# Nanobody design against a Marinibacterium profundimaris thioesterase

The site on this thioesterase domain-containing protein from Marinibacterium profundimaris mixes aliphatic and aromatic side chains with charged ones, spread over helices and loops. A binder has to cover nonpolar surface without stranding polar groups away from water.

Target: MPISKLAPPWMDIAPIQLPGREGRRTEPPESSLESAARAAATAIAADAERPFALFGHSLGGRLAARVAQILGNDAALWPNDADGAAEAGPAPDHLFISATTPTYRAAPISHLDDAAFTEAVRARFTGTPTAIFDTPGVWDIYRPTLRADLGLLETAPDFTGALPCPVTLIGGRQDATAPAARLSDWGPHATAGSTTCLLDVDHFALRSHAQAYLDLIGEALGPAAARKQGS

Starting nanobody: QVQLVETGGGSVQAGDSLTLSCAASERISDFLSVGWYRQVPGKEREPVAALIVKTGETNYADSVEGRFTISRDNAKNTMYLRMSSLKPEDTAVYYCAALRLGYLLEASEYWGQGTQVTVSS

Backbone model:
């Protein structure tokens, strides 16, 4: 069941696809976290209905944090202001960061040859479905995508500066890849306030436990979302 | 959530053929791979056959190679396991499975409920 069908009726889910992924596979992938974040921010500024929030998990969390900053700090990004549209602020109303930290602390592996990279991935990401490695041919297809994504994290500068909205930090109690204790590293950046929530999940539970994430998001957004749905 | 539903299991005699079906609630083209696993009570689930969606490449466990064939019908969102020359050792619960590659570091694994295949000597 798509995550949009699990959401309560007052919540619209709008997944953002990056170039070189899914339905945009014929486009060149973004070469840096910054360029990916700017592309996403541009798309959001063009289309977002207010109020809105951002959610990101793992690399997507690091990306969502940067997108929030760009939206909040770059007034020129919001070009459709001609009819006095009340821009209540270019920033999202809330940011949800799941299973990531502002500083990538793991040793880089994206540069390793295929055999060494495979060993490093198996050792580091123990929650990865074993079928990816054990089904002949599957890993060969998945490896370049994972290598590219890790390369984005590994080459991204440390996150700096303030987040422009309240933040909910989501951790998994069984997440060995991004331990929940490291979520406090966002504290210096969450100057508009933060809350930390823990789920009984590992790093790879986003789709299998989607309802738990949606319930958490709904609780954090309830009053603002209820007023919008009532209006 | 992706739903996978197996049908076609049952009891047959050694040497018979049987075809399992797995209907998916989403397009087969949206997965990285689809496949079949089996489990004998008290043992771990083991891979039987896999199909790599992008390339069409198929892979089989040594114990079933030459006897089993995995295939798909994209128009019906269904994959199949054609099993021939069945042996009592093939008795197991058979599961269809699919892997979806999400964005970034995300991958998801989906399973059917399983269908029993029993092969009598």
């Amino acid at each position: 069941m798509p995550i949009s069908k699990l959401a309560p009726p007052w919540m619209d889910i709008a997944p953002i696809q990056l170039p070189g992924r899914e339905g945009r596979r014929t486009e060149p992938p973004e070469s840096s976290l910054e360029s990916a974040a700017r592309a996403a921010a541009t798309a959001i500024a063009a289309d977002a209905e207010r109020p809105f929030a951002l959610f990101g998990h793992s690399l997507g969390g690091r990306l969502a944090a940067r997108v929030a900053q760009i939206l909040g700090n770059d007034a020129a990004l919001w070009p459709n202001d001609a009819d006095g549209a009340a821009e209540a602020g270019p920033a999202p109303d809330h940011l949800f960061i799941s299973a990531t930290t502002p500083t990538y602390r793991a040793a880089p592996i994206s540069h390793l040859d295929d055999a060494a990279f495979t060993e490093a991935v198996r050792a580091r990401f123990t929650g990865t479905p074993t079928a990816i490695f054990d089904t002949p041919g599957v890993w060969d297809i998945y490896r370049p995508t994972l290598r590219a994504d890790l390369g984005l994290l590994e080459t991204a500068p440390d996150f700096t500066g303030a987040l422009p909205c309240p933040v909910t930090l989501i951790g998994g109690r069984q997440d060995a890849t991004a331990p929940a204790a490291r979520l406090s590293d966002w504290g210096p950046h969450a100057t508009a306030g933060s809350t930390t929530c823990l789920l009984d999940v590992d790093h790879f539970a986003l789709r299998s436990h989607a309802q738990a994430y949606l319930d958490l998001i709904g609780e954090a957004l309830g009053p603002a979302a209820a007023r919008k749905q009532g209006s | 959530q992706v739903q996978l539903v197996e049908t076609g299991g049952g009891s047959v005699q050694a040497g018979d053929s049987l075809t399992l079906s797995c209907a998916a609630s989403e397009r087969i083209s949206d997965f990285l791979s689809v496949g079949w696993y089996r489990q004998v009570p008290g043992k771990e689930r083991e891979p039987v056959a896999a199909l790599i969606v992008k390339t069409g490449e198929t892979n089989y466990a040594d114990s079933v190679e030459g006897r089993f064939t995995i295939s798909r019908d994209n128009a019906k969102n269904t994959m199949y396991l054609r099993m021939s020359s069945l042996k009592p050792e093939d008795t197991a619960v058979y599961y269809c499975a699919a892997l979806r590659l999400g964005y970034l570091l995300e991958a998801s694994e989906y399973w059917g409920q399983g269908t029993q295949v029993t092969v009598s000597s």

The structures and outcomes here are model predictions, and none has been checked by experiment. Numbering runs sequentially along each chain, without an antibody scheme. Substitutions are always in the binder, and each mutant is compared with the incumbent, the best design so far. The starting design has no reliable pose.

## The three CDR loops

The mutant with Tyr103Glu and Ser108Pro in CDR3 ranks worse. It adds a charge and restricts the backbone, but neither design docks convincingly, so contacts cannot explain the decline.

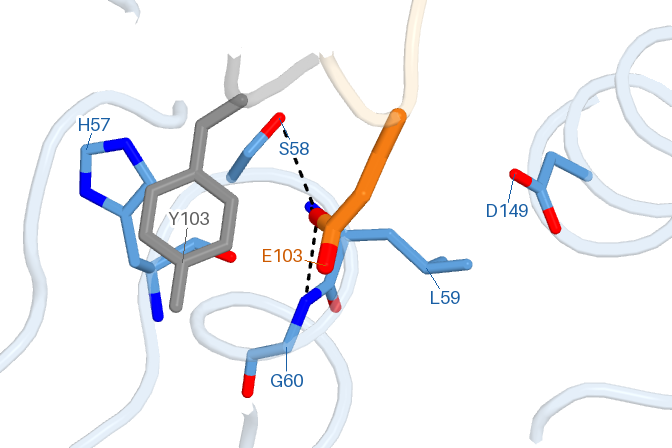
Tyr103Glu near target His57, Leu59 and Asp149, with the old binder overlaid on the new pose (old side chain gray, new orange, target blue). Dashes in these pictures mark polar contacts in a single prediction; the text goes by what most predictions agree on, which may be fewer bonds.

Ser33Asp in CDR1 with Ile52Val in CDR2 is predicted to impair binding. The placement remains uncertain, leaving no structural basis for blaming either the added acid or the smaller side chain.

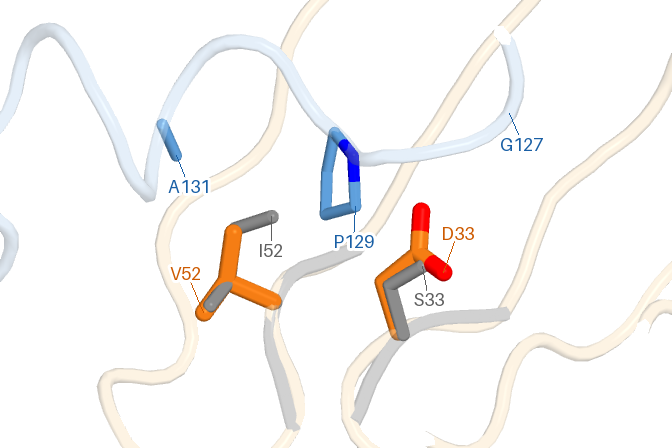
Ile52Val and Ser33Asp with target Gly127, Pro129 and Ala131, the old binder overlaid on the new pose.

With Leu32Phe in CDR1 and Tyr103Ser in CDR3, predicted affinity is far higher, and this mutant becomes the incumbent. A defined pose emerges: Phe32 lies against target Val138, Ile141 and Tyr142, while Ser103 only grazes target Leu59, Tyr142 and Asp149. The ring plausibly suits that nonpolar helical surface, and serine may relieve crowding, but their contributions cannot be separated.

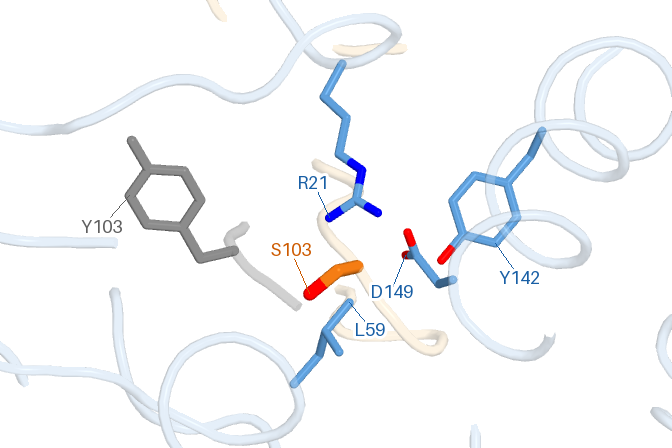
Tyr103Ser near target Leu59, Tyr142 and Asp149, with the old binder overlaid on the new pose.

## Around target Ile132, Val138 and Tyr142

Ile52Ser with Leu99Ile in CDR3 ranks far worse, and the pose becomes unreliable. In the incumbent, Ile52 rests on target Gly137, Val138 and Ile141, and Leu99 on target Ala131, Ile132 and Val138. Serine removes nonpolar surface and isoleucine moves a branch toward the backbone; either could spoil the fit.

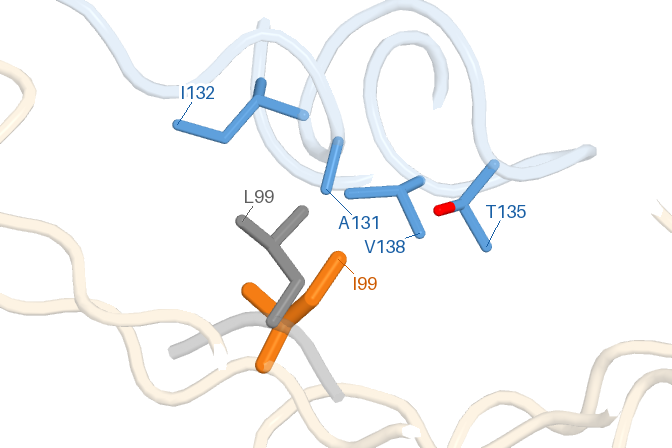
Leu99Ile beside target Ala131, Ile132, Thr135 and Val138.

Predicted binding is greatly reduced by Leu101Gln and Gly102Gln in CDR3. The incumbent's Leu101 contacts target Ile132 and Tyr142, and its Gly102 backbone hydrogen-bonds to that tyrosine. The mutant has no dependable pose, perhaps because two long polar side chains suit this close, hydrophobic contact poorly.

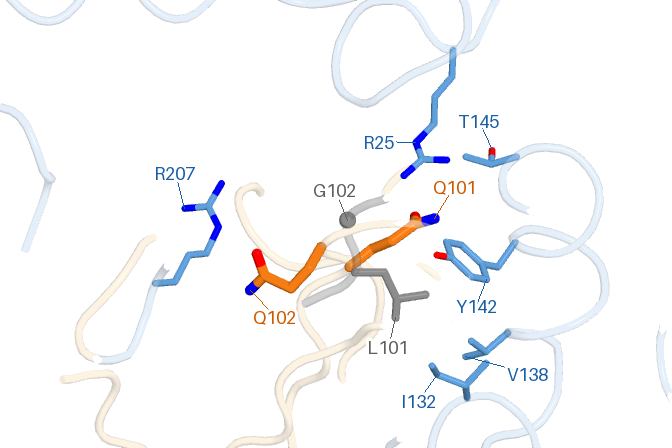
Leu101Gln and Gly102Gln near target Ile132, Val138 and Tyr142, with the mutant overlaid on the earlier pose.

The milder pair Ile52Leu and Gly102Ser ranks worse. Leu52 touches the same three target residues as isoleucine, and Ser102 keeps the backbone hydrogen bond to target Tyr142, so the contacts do not account for the loss.

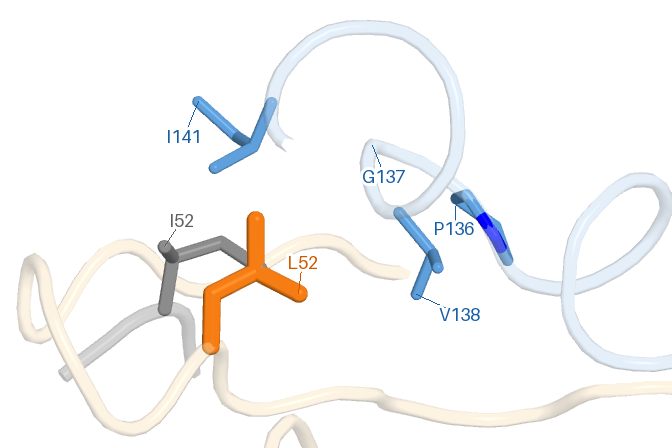
Ile52Leu against target Gly137, Val138 and Ile141.

## CDR3 near target Leu59 and Phe204

Leu104Met with Ala107Asn, both in CDR3, is predicted to improve binding and is carried forward. Met104 keeps leucine's contacts with target Leu59, Asp149, Leu150 and Leu153, adds Ser58 and Phe125, and hydrogen-bonds through its backbone to Tyr142. Asn107 retains target Pro129, gives up Ile132 and forms a backbone-to-backbone hydrogen bond with Phe204.

Elsewhere, binder Ser103 gains a hydrogen bond to target Asp149, binder Leu105 and Glu106 reach target Phe204 and His57 respectively, and binder Ile52 leaves target Gly137. The whole loop seems to seat better, possibly helped by methionine's flexibility.

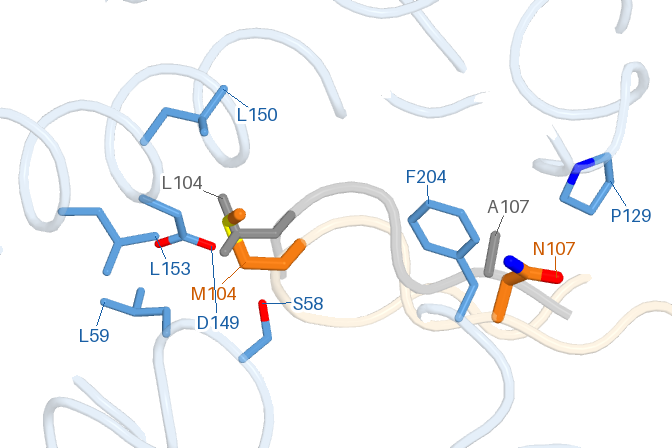
Leu104Met and Ala107Asn among target Ser58, Leu59, Pro129, Asp149, Leu150 and Phe204.

Combining Ile52Phe with the reversion Met104Leu ranks far worse. With no credible pose, neither Ile52's packing on target Val138 and Ile141 nor Met104's contacts have a clear replacement. Leu104 was compatible with a pose earlier, which casts suspicion on the bulky Phe52 without isolating it.

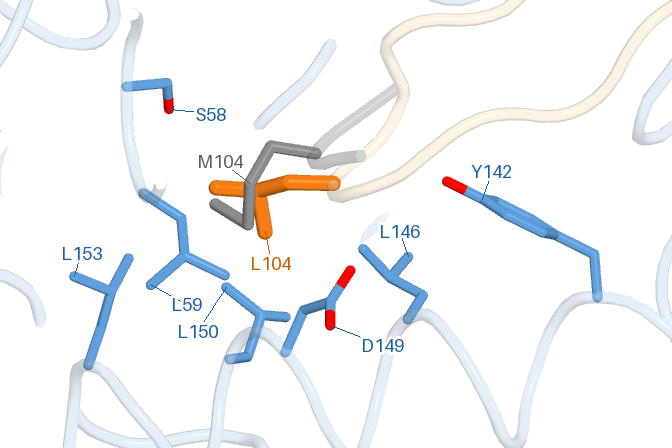
Met104Leu among target Ser58, Leu59, Tyr142, Asp149 and Leu150.

Predicted affinity is higher with Arg100Asp and Glu106Val in CDR3, and both enter the incumbent. Arg100 only brushed target Met1 and Arg207; Asp100 forms a salt bridge with Arg207, presumably turning repulsion into attraction. Glu106 touched target His57 and Leu206, whereas Val106 meets Phe204, Leu206 and Arg207, a largely nonpolar setting that should suit valine. Binder Glu26 also gains a salt bridge with target Lys5, while Met104 loses its packing on target Phe125 and Asp149.

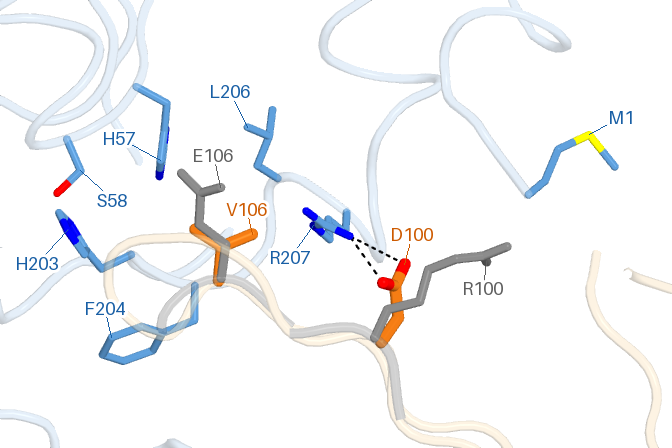
Glu106Val and Arg100Asp with target Met1, His57, Phe204, Leu206 and Arg207.

## Target Pro129 to Tyr142

Phe32His alone ranks far worse. Phenylalanine's packing on target Val138, Ile141 and Tyr142 gives way to a histidine hydrogen bond with target Arg25, and binder Glu26 loses its salt bridge. This suggests that the position needs hydrophobic coverage, which a polar ring and one hydrogen bond cannot replace.

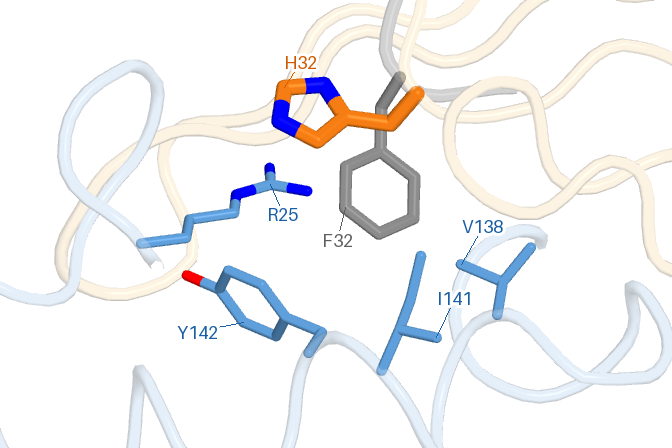
Phe32His with target Arg25, Val138, Ile141 and Tyr142.

Glu57Asp in CDR2 with Leu99Ile is predicted to impair binding severely. The incumbent's Glu57 hardly reaches target Ile141, while its Leu99 sits against target Ile132; the mutant cannot be placed with confidence. Both mutants carrying Ile99 lose the pose, hinting that leucine's shape matters, though each has a second substitution.

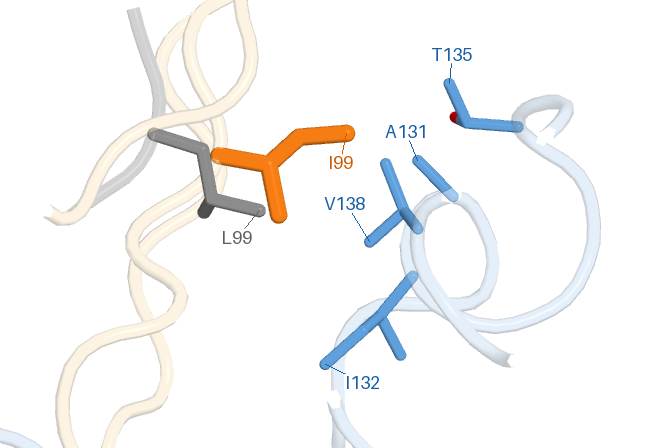
Leu99Ile near target Ala131, Ile132 and Val138.

Glu109Leu in CDR3 ranks better and gives a new incumbent. Both side chains contact target Pro129, but leucine is probably the better partner for its nonpolar ring. The binder's framework Tyr37 also gains contact with target Thr135, and binder Asn107 with target Ile132.

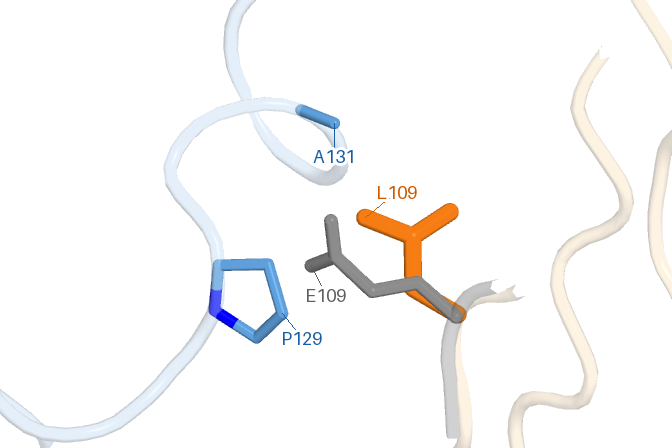
Glu109Leu beside target Pro129 and Ala131.

With Ile52Trp and Glu57Met, predicted binding is much reduced and no trustworthy pose remains. Tryptophan may be too large for the spot Ile52 fills against target Val138 and Ile141. Glu57's contact with Ile141 was marginal, but methionine could share the blame.

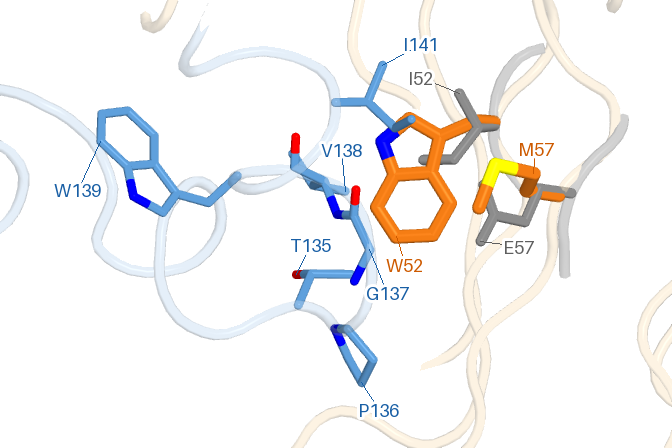
Ile52Trp and Glu57Met near target Gly137, Val138 and Ile141, with the mutant overlaid on the earlier pose.

Asp30Thr in CDR1 with Leu101Phe ranks far worse. Asp30 skimmed target Pro2, and Thr30 makes no lasting contact. Phe101 keeps leucine's contacts with target Ile132 and Tyr142 and adds a backbone hydrogen bond to Arg207. However, binder Leu105 loses target Ile132 and binder Ser108 loses target Arg207, so the larger ring may displace its neighbours.

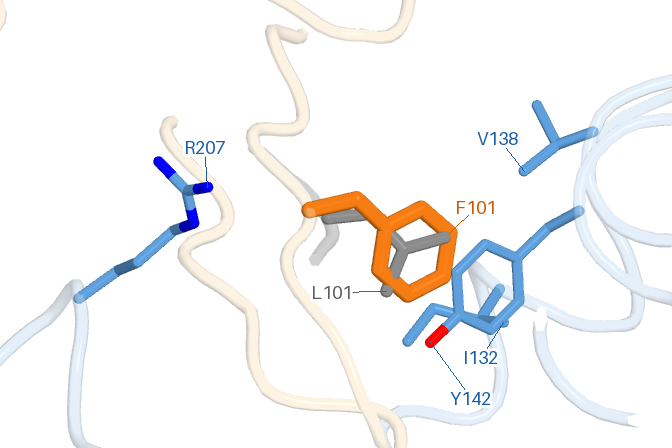
Leu101Phe among target Ile132, Val138, Tyr142 and Arg207.

## What the target wants

The best design is the Glu109Leu mutant, which also carries Leu32Phe, Arg100Asp, Tyr103Ser, Leu104Met, Glu106Val and Ala107Asn. It ranks far better than the start, with a confidently predicted interface.

Final nanobody: QVQLVETGGGSVQAGDSLTLSCAASERISDFFSVGWYRQVPGKEREPVAALIVKTGETNYADSVEGRFTISRDNAKNTMYLRMSSLKPEDTAVYYCAALDLGSMLVNSLYWGQGTQVTVSS

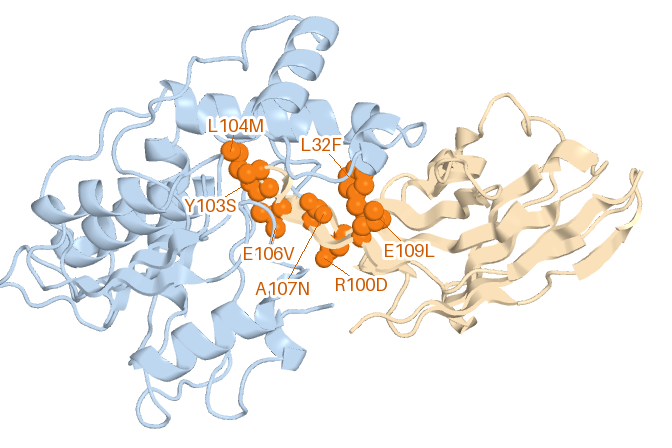
The final complex, with the target pale blue, the binder pale orange and side chains that differ from the start as orange spheres.

The predictions favor hydrophobic side chains of well-matched size. Binder Phe32 and Ile52 cover target Val138 and Ile141, and binder Leu99, Leu101 and Leu105 surround target Ile132. Binder Met104, Val106 and Leu109 meet target Leu59, Phe204 and Pro129, respectively.

They also favor an acid at binder position 100 facing target Arg207, a small hydroxyl at 103 facing target Asp149, and CDR3 backbone hydrogen bonds to target Tyr142 and Phe204.

They argue against histidine at binder position 32 and, less firmly, against replacing Ile52, Leu99, Leu101 or Gly102. Every mutant altering those four ranks worse, but always with two substitutions at once.